The surface this binder covers is made mostly of loops, with a little strand and helix beside them, and it mixes aromatic rings and prolines with acidic side chains. It belongs to a cupin 2 conserved barrel domain-containing protein from leotiomyceta, and the binder is an antibody Fv. All structures and binding changes described here are computed for each variant rather than measured.

Target sequence: MESPPDVGVVFDHGSRITHGDAANVKKPFDAVALTMHELSPSTDYRLPRHIHMSIDTTRLVDERIMILHGVGLVEMAGEVFAVAPGSLVTTVGGVPHTFTACPAGVRLPHGIVSTGTFTMVYEYEEPTSFFPTKSTTVVKNAADYEPWEGSLDEIKFPKLTAGEVSRKGE

Starting binder: VH: EVQLQQSGPELVKPGASVKISCKTSGYTFTDYNMYWVKQSHGKSLEWIGGIILIQNRISYNQNFKGKATLTVDRSSSTAYMELRSLTSEDSAVYYCARGRIGLLFAMDHWGQGTSVTVSS VL: DIVMTQSQKFMSTSVGDRVSVTCKASQNVYKFLAWYQQKPGQSPKALIYSASKRYSGVPDRFTGSGSGTDFTLTISNVQSEDLAEYFCQQSRGAPTTFGGGTKLEIK

Predicted complex (target, then binder):
């Protein structure tokens, strides 16, 4: 897949993926949840596509994620990116997104090879929950969110092989 | 079929603790939220708290912080609620209920209930 | 906390009739309103979610309507097995809260 961006990606909706530039962090992380995502036959961590809203569902909620170890895949508004250690992913509230571990054996620039796992820390701008969605279209107002009533399997990150991820990087 | 099987009735003395189990089957445990609800005799339903299993997050009704502790055992697909420092006010029927994460707090399947009686 | 009010504690009806159970929220809950049926000696059974959508297996004589703050559960062609207490719940936000219940008696 794509190498970690040296310059970064700023999306039309304002979300960002940056790497190695702590100067772009607007504020220090003040809440930490360490989550290990691992793609293997015994652990199938593929999150459903979702957005975040306040617990009372009146506000859209931003999320910040920093990759600590391993390589992840992020889908953001329908586009897939590889994220490596030191990457900061900022997701604007209402942007559909999901994560999985990059399959083991994918070569990235600067000598990075995916291991099939990754570790991240993340925080939300305020308390939130998971709000699943089939759509890859940005939800602009919390009131516009349409709950997903179907199987979560239909909106989980697709299973990808290392070869499939490598071809997408071409 | 979806089943939520709760542990049996409890008769306990004031000041004791009880731990109620809710064993689930017929669905993928971690794809749903798990909630606990209290129903005092002849009265309405009161939400105690819940676990958002996909994020491993626990939320409590303020009225039950310090009274109830919610845990899960993922390997056995079982949810637990412990009630501590019991008084006669805690005598009630307690339900576990699951909810689809996209439907927020709506509860589509309920356990059969566990009666807790606190008597001196 | 959002207060859910079911103003009628008892309602009496006959087999074949149409009856409506009302529920009022103290704040806008949009469409996040659920209805439950609790027969004597049993646990609650889910009937309606999102104000108007029936769960699988719920007879189509049960109809939910409303949005915002005013909601109604309508039971058409009432059957003897509909003898139960009916509760509404706002499912929008924590703490989720329930109405006080409406007991339906069948003459």
């Amino acid at each position: 897949m794509e190498s970690p961006p040296d310059v970064g990606v700023v999306f039309d909706h304002g979300s960002r993926i940056t790497h190695g530039d702590a100067a772009n962090v607007k504020k220090p992380f003040d809440a930490v949840a360490l989550t290990m995502h691992e793609l293997s036959p015994s652990t199938d961590y593929r999150l459903p596509r979702h957005i975040h809203m306040s617990i009372d569902t009146t506000r859209l909620v931003d999320e910040r994620i920093m990759i600590l170890h391993g390589v992840g895949l992020v889908e953001m508004a329908g586009e897939v990116f590889a994220v490596a250690p030191g990457s900061l992913v900022t997701t604007v509230g209402g942007v559909p997104h999901t994560f999985t571990a990059c399959p083991a054996g994918v070569r990235l620039p600067h000598g990075i090879v995916s291991t099939g796992t990754f570790t991240m820390v993340y925080e939300y701008e305020e308390p939130t929950s998971f709000f699943p969605t089939k759509s890859t279209t940005v939800v602009k107002n919390a009131a516009d969110y349409e709950p997903w009533e179907g199987s979560l399997d239909e909106i989980k990150f697709p299973k990808l092989t290392a070869g499939e991820v490598s071809r997408k990087g071409e | 079929e979806v089943q939520l099987q709760q542990s049996g009735p409890e008769l306990v003395k004031p000041g004791a603790s009880v731990k109620i189990s809710c064993k689930t089957s017929g669905y993928t445990f971690t794809d749903y939220n798990m909630y606990w609800v209290k129903q005092s005799h002849g009265k309405s339903l009161e939400w105690i708290g819940g676990i958002i299993l996909i994020q491993n997050r626990i939320s409590y009704n303020q009225n039950f912080k310090g009274k109830a502790t919610l845990t899960v055992d993922r390997s056995s697909s079982t949810a637990y609620m412990e009630l501590r420092s019991l008084t006669s006010e805690d005598s009630a029927v307690y339900y576990c209920a699951r909810g689809r994460i996209g439907l927020l707090f709506a509860m589509d399947h309920w356990g059969q209930g566990t009666s807790v009686t606190v008597s001196s | 906390d959002i207060v859910m009010t079911q103003s009628q504690k008892f309602m009496s009806t006959s087999v074949g009739d149409r009856v409506s159970v009302t529920c009022k929220a103290s704040q806008n809950v949009y469409k996040f309103l659920a209805w439950y049926q609790q027969k004597p000696g049993q646990s609650p059974k889910a009937l309606i979610y999102s104000a108007s959508k029936r769960y699988s297996g719920v007879p189509d004589r049960f109809t939910g309507s409303g949005s915002g703050t005013d909601f109604t559960l309508t039971i058409s062609n009432v059957q003897s097995e509909d003898l139960a207490e009916y509760f509404c719940q706002q499912s929008r936000g924590a703490p989720t809260t329930f109405g006080g219940g409406t007991k339906l008696e069948i003459k």

Numbering runs sequentially along each chain, not by an antibody scheme. Binder residues are marked heavy or light.

At the start, heavy I54 and Q55 in CDR-H2 lie against target F130, while heavy I101 and L104 in CDR-H3 meet target P132 and F131, respectively. Light K53 forms a salt bridge with target E149, and light R92 hydrogen-bonds to target T57. Each mutant is made from, and compared with, the best design so far, called the parent sequence.

## Mutant 1

Q: Is the interaction with the target likely to be reinforced by heavy R57Q and I101L?

A: Yes, likely greatly reinforced. In CDR-H2, heavy R57 only grazes the target, whereas glutamine settles against target Y124. Heavy L101 keeps the contact with target P132 and adds F130 and L152. Leucine branches farther from the backbone than isoleucine, which may suit this hydrophobic patch, though neither edit can be credited separately. Both enter the parent sequence.

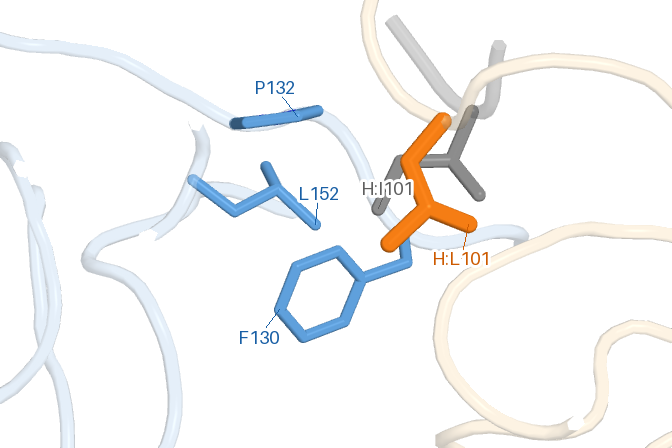
Heavy I101L is shown with the old side chain in gray, the new one in orange, and target F130, P132 and L152 in blue. Throughout, dashed lines are the polar contacts of just the one model drawn; some don't hold up in repeat predictions, and the text doesn't count them.

## Mutant 2

Q: How do light Y49N and R92T look for binding?

A: Poor; predicted binding deteriorates. Light R92 in CDR-L3 hydrogen-bonds with target T57, but the shorter threonine merely brushes target I55 and D56. In the framework, light N49 loses the tyrosine's faint contact with target E149. The missing hydrogen bonds are a plausible cause.

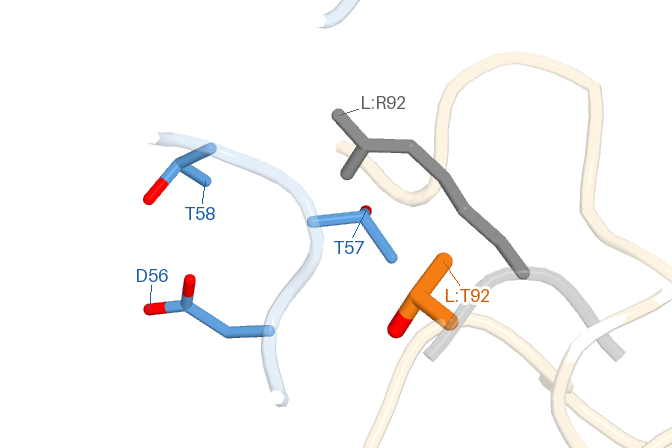
Light R92T is shown beside target D56, T57 and T58.

## Mutant 3

Q: Is the variant with heavy I54G and N56R a stronger binder?

A: No, it is predicted to be far weaker. Heavy R56 gains a salt bridge with target E63 and a hydrogen bond to Y124. Glycine, however, gives up all of heavy I54's packing against target L47, P48 and F130. The new polar contacts apparently cannot make up for that nonpolar fit.

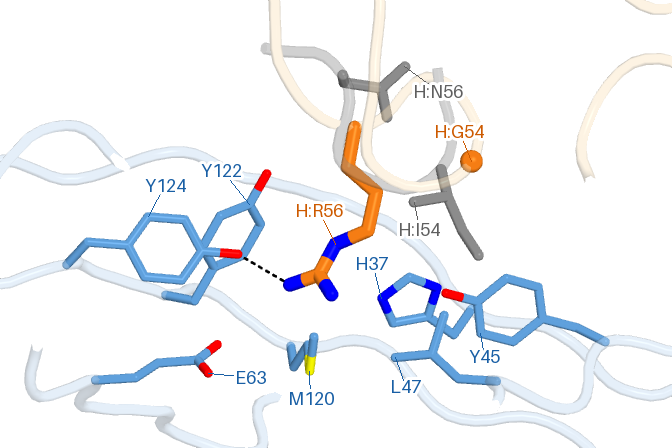
Heavy N56R and I54G are shown with target residues including L47, E63, Y122 and Y124.

## Mutant 4

Q: Do heavy Q57F and L101F impair binding to the target?

A: Yes, modelled binding is severely impaired. Heavy F57 touches target Y124 and adds T128, while heavy F101 meets the same residues as the leucine. The backbone hydrogen bond from heavy Q55 to target Y122 disappears. The bulky rings may shift the loops, but the contacts do little to explain so large a drop.

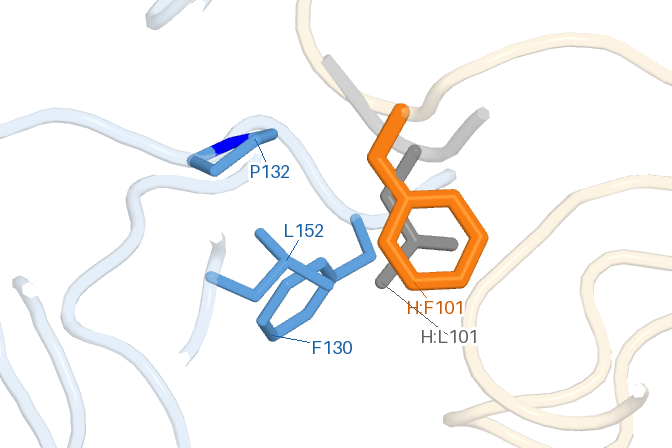
Heavy L101F is shown against target F130, P132 and L152.

## Mutant 5

Q: Is heavy Q55P favourable or unfavourable for binding?

A: Strongly unfavourable, as predicted. Heavy Q55 hydrogen-bonds to target Y124 and, through its backbone, to Y122. Proline stays against target Y124 and S129 but loses those bonds and the F130 contact, while neighbouring heavy I54 leaves target P48. Its rigid ring and missing backbone NH probably suit this stretch of CDR-H2 poorly.

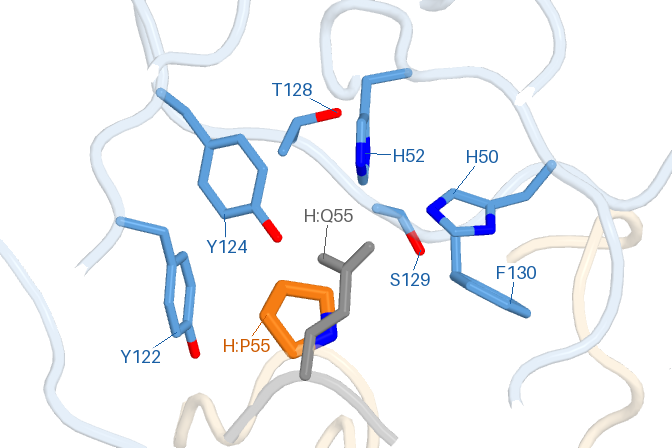
Heavy Q55P is shown with target residues including Y122, Y124, S129 and F130.

## Mutant 6

Q: Does heavy G102I make this a weaker binder of the target?

A: Yes, it is expected to be much weaker. Heavy G102 in CDR-H3 skims target P132, P147 and W148. With isoleucine, the binder cannot be placed reliably, so there are no new contacts to interpret. The site may lack room for a branched side chain, or need glycine's backbone freedom.

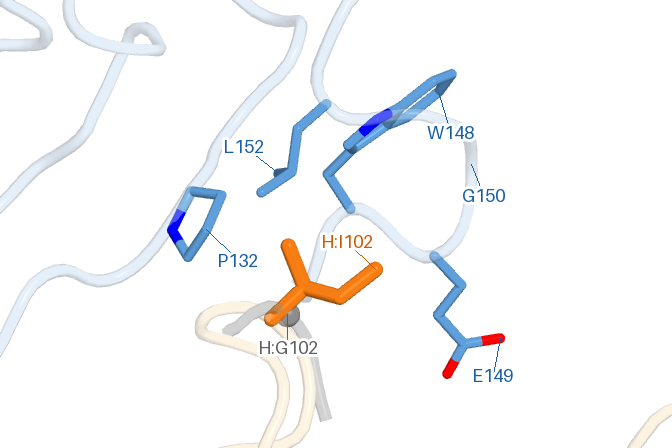
Heavy G102I is shown near target P132, W148, E149, G150 and L152.

## Mutant 7

Q: Is the interaction likely to be reinforced by heavy L104I with light Y30G and G93Q?

A: No, likely left as is. Heavy I104 preserves the leucine's contact with target F131. Light Q93 rests against target D56, and removing the light Y30 ring in CDR-L1 costs only a glancing contact with target A143. Gains and losses elsewhere may cancel out, and the parent sequence stays unchanged.

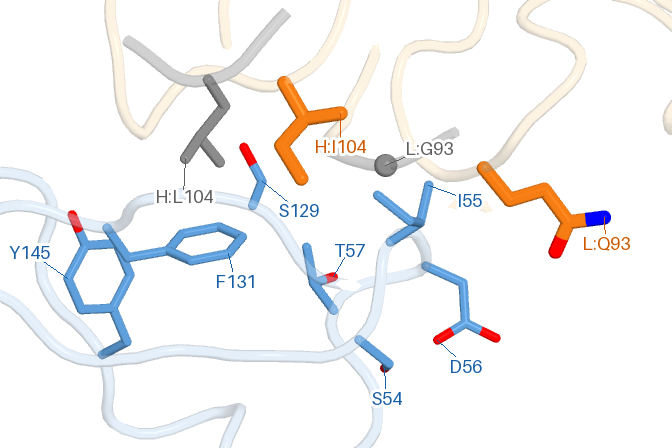
Heavy L104I and light G93Q are shown with target residues including I55, D56, T57 and F131.

## Mutant 8

Q: How does heavy I54V look for binding?

A: Very poor; computed binding deteriorates sharply. Valine retains target F130 and gains a backbone hydrogen bond to target Y45, but no longer reaches L47 or P48. Heavy L103 and light S50 also lose hold of target E149. Being just one carbon shorter seems to leave the hydrophobic patch underfilled.

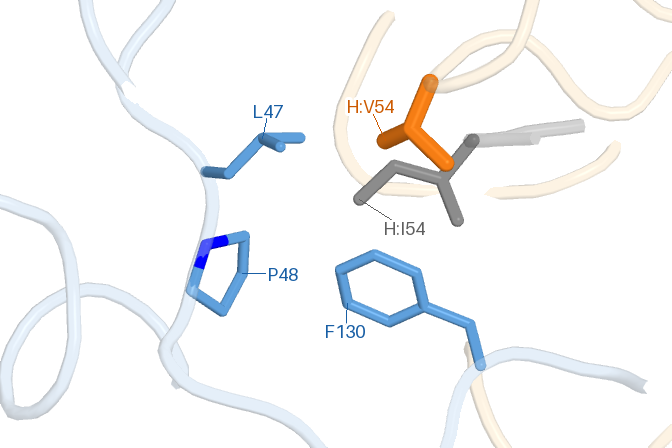
Heavy I54V is shown beside target L47, P48 and F130.

## Mutant 9

Q: Is the variant with heavy L101G, heavy F105N and light A94T a stronger binder?

A: No, it is predicted to be much weaker. In the parent sequence, heavy L101 lies against target F130, P132 and L152, while light A94 and, faintly, heavy F105 touch target I55. The mutant has no trustworthy bound arrangement. Stripping hydrophobic side chains from CDR-H3 is a reasonable suspect, but the edits cannot be separated.

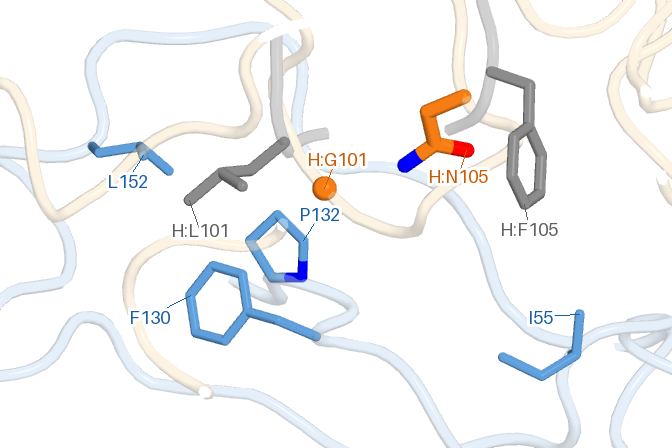
Heavy L101G and F105N are shown with target I55, F130, P132 and L152.

## Mutant 10

Q: Do light S50F, K53R and G93F impair binding to the target?

A: Yes, predicted binding is impaired. In CDR-L2, light R53 preserves the salt bridge with target E149, but light F50 cannot make the serine's hydrogen bond to it. Light F93 gains packing against target D56. Losing a hydroxyl beside the acidic group may matter, as may packing lost along the heavy chain.

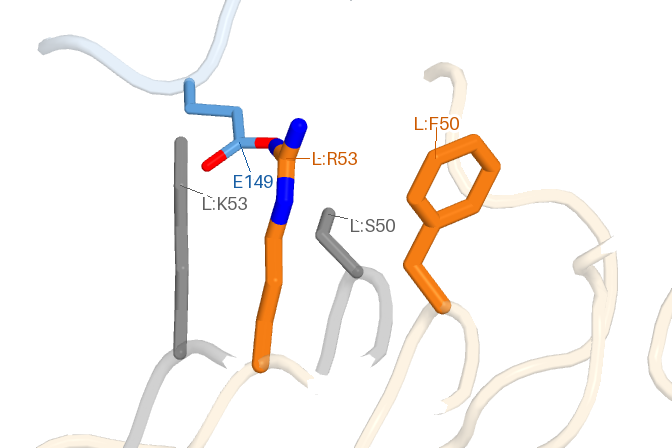
Light K53R and S50F are shown next to target E149.

## Mutant 11

Q: Is heavy I54L favourable or unfavourable for binding?

A: Unfavourable in the prediction. Leucine keeps target P48 and F130 but loses L47. Since leucine and isoleucine are the same size and both nonpolar, the result suggests that this patch is sensitive to where the side chain branches.

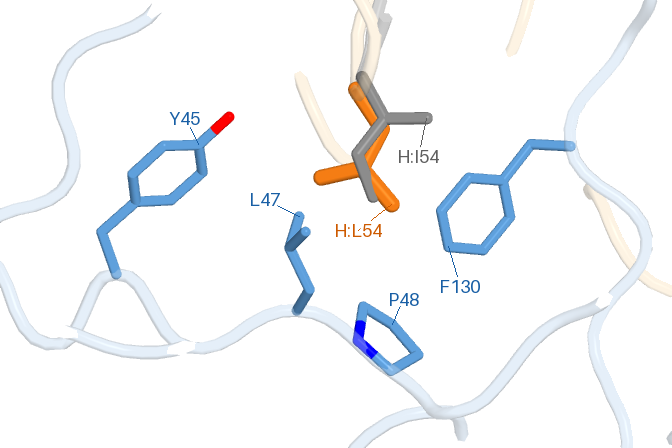
Heavy I54L is shown with target Y45, L47, P48 and F130.

## Mutant 12

Q: Does heavy L103F make this a weaker binder of the target?

A: No, it is predicted to be a stronger one. Heavy L103 in CDR-H3 rests only on target E149, whereas phenylalanine also spans P147 and W148. A flat ring plausibly suits these proline and tryptophan neighbours. Nearby, heavy R100 trades a hydrogen bond to the backbone of target E149 for a salt bridge. The edit joins the parent sequence.

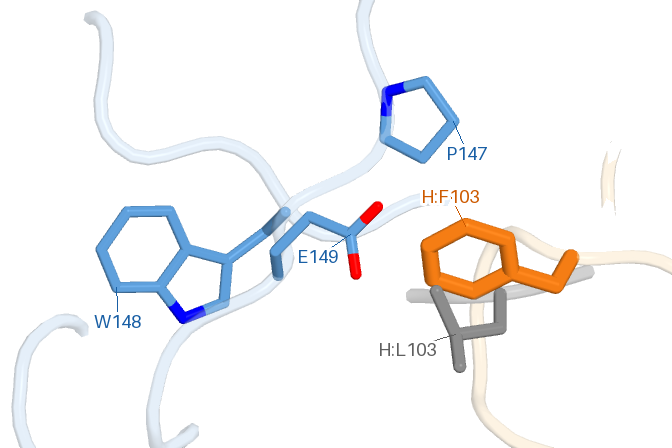
Heavy L103F is shown against target P147, W148 and E149.

## Mutant 13

Q: Is the interaction likely to be reinforced by heavy I54L and Q55F?

A: No, likely badly undermined. Heavy L54 keeps the isoleucine's partners this time and adds target Y45. Heavy F55 meets target F130 but forfeits the glutamine's hydrogen bonds and its packing against target Y124 and S129. The ring may be too bulky here, though the leucine, unfavourable alone earlier, may share the blame.

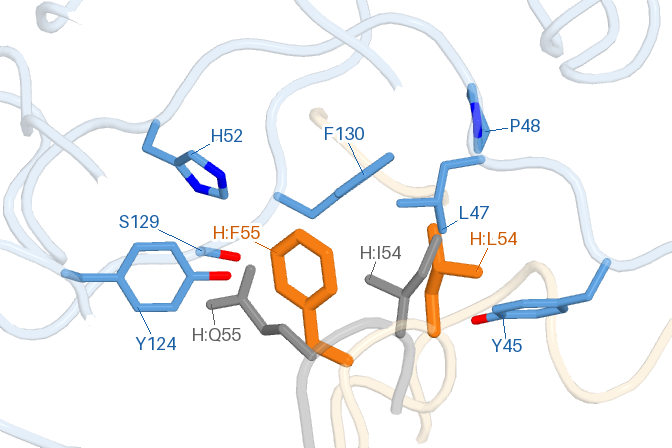
Heavy Q55F and I54L are shown with target residues including Y45, L47, Y124 and F130.

## Mutant 14

Q: How do heavy F103G and F105L look for binding?

A: Very poor; modelled binding falls steeply. Heavy G103 has no side chain to cover target P147, W148 and E149, and heavy L105 loses the phenylalanine's contact with target I55. One or both of these CDR-H3 rings therefore appear to support the interface.

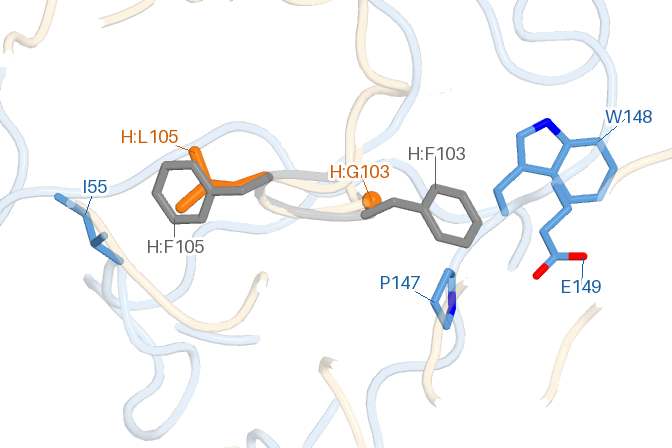
Heavy F103G and F105L are shown with target I55, P147, W148 and E149.

## Mutant 15

Q: Is the variant with heavy Q57K and L104I a stronger binder?

A: No, it is expected to be weaker. Heavy K57 loses the glutamine's hydrogen bond to the backbone of target T128, and heavy I104 shifts from target T57 and F131 to I55. Heavy L104I also appears in neutral mutant 7, which hints at the lysine, but the backgrounds differ.

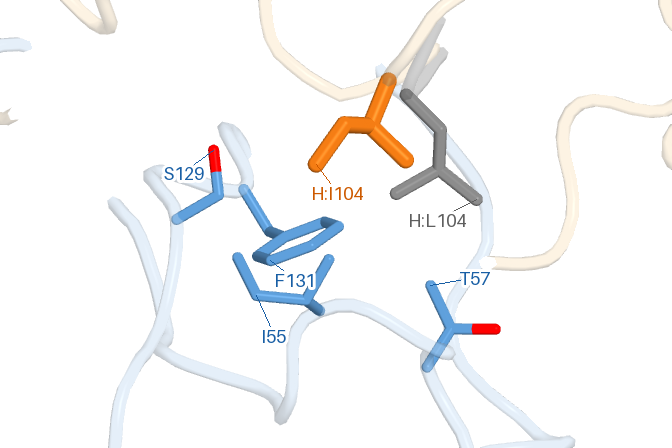
Heavy L104I is shown near target I55, T57, S129 and F131.

## Mutant 16

Q: Do heavy I52K and Q57N impair binding to the target?

A: Yes, computed binding is greatly impaired. Heavy I52 in CDR-H2 sits against target S129, which lysine hardly touches. Heavy N57, shorter than glutamine, loses the bond to the backbone of target T128. An unpaired charge and the reduced reach could both contribute.

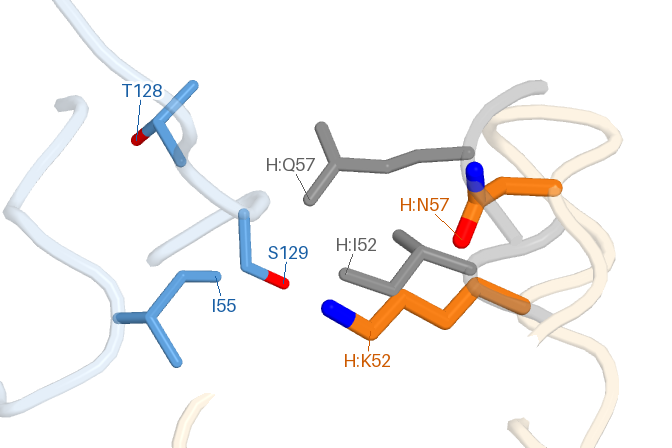
Heavy I52K and Q57N are shown beside target I55, T128 and S129.

## Mutant 17

Q: Are heavy I52Y, Q55A and L104P favourable or unfavourable for binding?

A: Favourable, by prediction. Heavy Y52 keeps target S129, heavy P104 keeps target T57 and F131, and both add target I55. Heavy A55 gives up the glutamine's hydrogen bonds yet fits against target Y124, S129 and F130. Broader packing may outweigh the lost polar contacts, including heavy D31's salt bridge with target K156. No edit is isolated, and all three are carried forward.

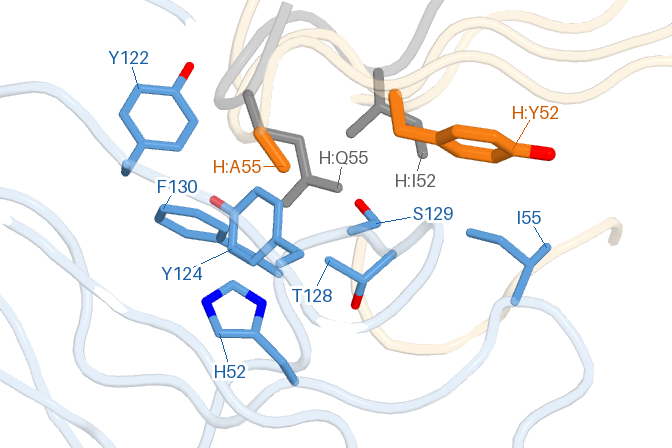
Heavy Q55A and I52Y are shown with target residues including I55, Y124, S129 and F130.

## The resulting design

Mutant 17 is the best overall, with a confidently modelled interface and far better predicted binding than the start. It carries heavy I52Y, Q55A, R57Q, I101L, L103F and L104P, with the light chain unchanged.

Final binder: VH: EVQLQQSGPELVKPGASVKISCKTSGYTFTDYNMYWVKQSHGKSLEWIGGIYLIANQISYNQNFKGKATLTVDRSSSTAYMELRSLTSEDSAVYYCARGRLGFPFAMDHWGQGTSVTVSS VL: DIVMTQSQKFMSTSVGDRVSVTCKASQNVYKFLAWYQQKPGQSPKALIYSASKRYSGVPDRFTGSGSGTDFTLTISNVQSEDLAEYFCQQSRGAPTTFGGGTKLEIK

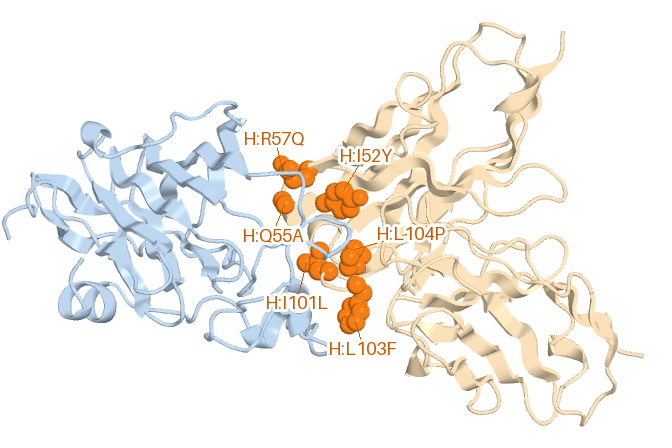
The whole final complex is shown with the target in pale blue, the binder in pale orange, and side chains that differ from the start as orange spheres.

## What this target wants

The predictions favour closely fitted, largely nonpolar packing from CDR-H2 and CDR-H3. Single edits give the clearest lessons: isoleucine at heavy 54 against target P48 and F130, glycine at heavy 102, and an aromatic ring at heavy 103 beside target P147 and E149.

Combined edits support glutamine at heavy 57 near target Y124 and T128, leucine at heavy 101 on target P132, and small alanine at heavy 55. Around target I55, they favour heavy Y52, P104 and F105. The preferred designs also retain polar partners: heavy R100 and light K53 for target E149, and light R92 for target T57.

The predictions argue against shortening or rebranching heavy I54, proline at heavy 55, and a branched side chain at heavy 102. With less certainty, they also discourage glycine at heavy 101 or 103, lysine at heavy 52 or 57, and phenylalanine at heavy 55, 57 or 101.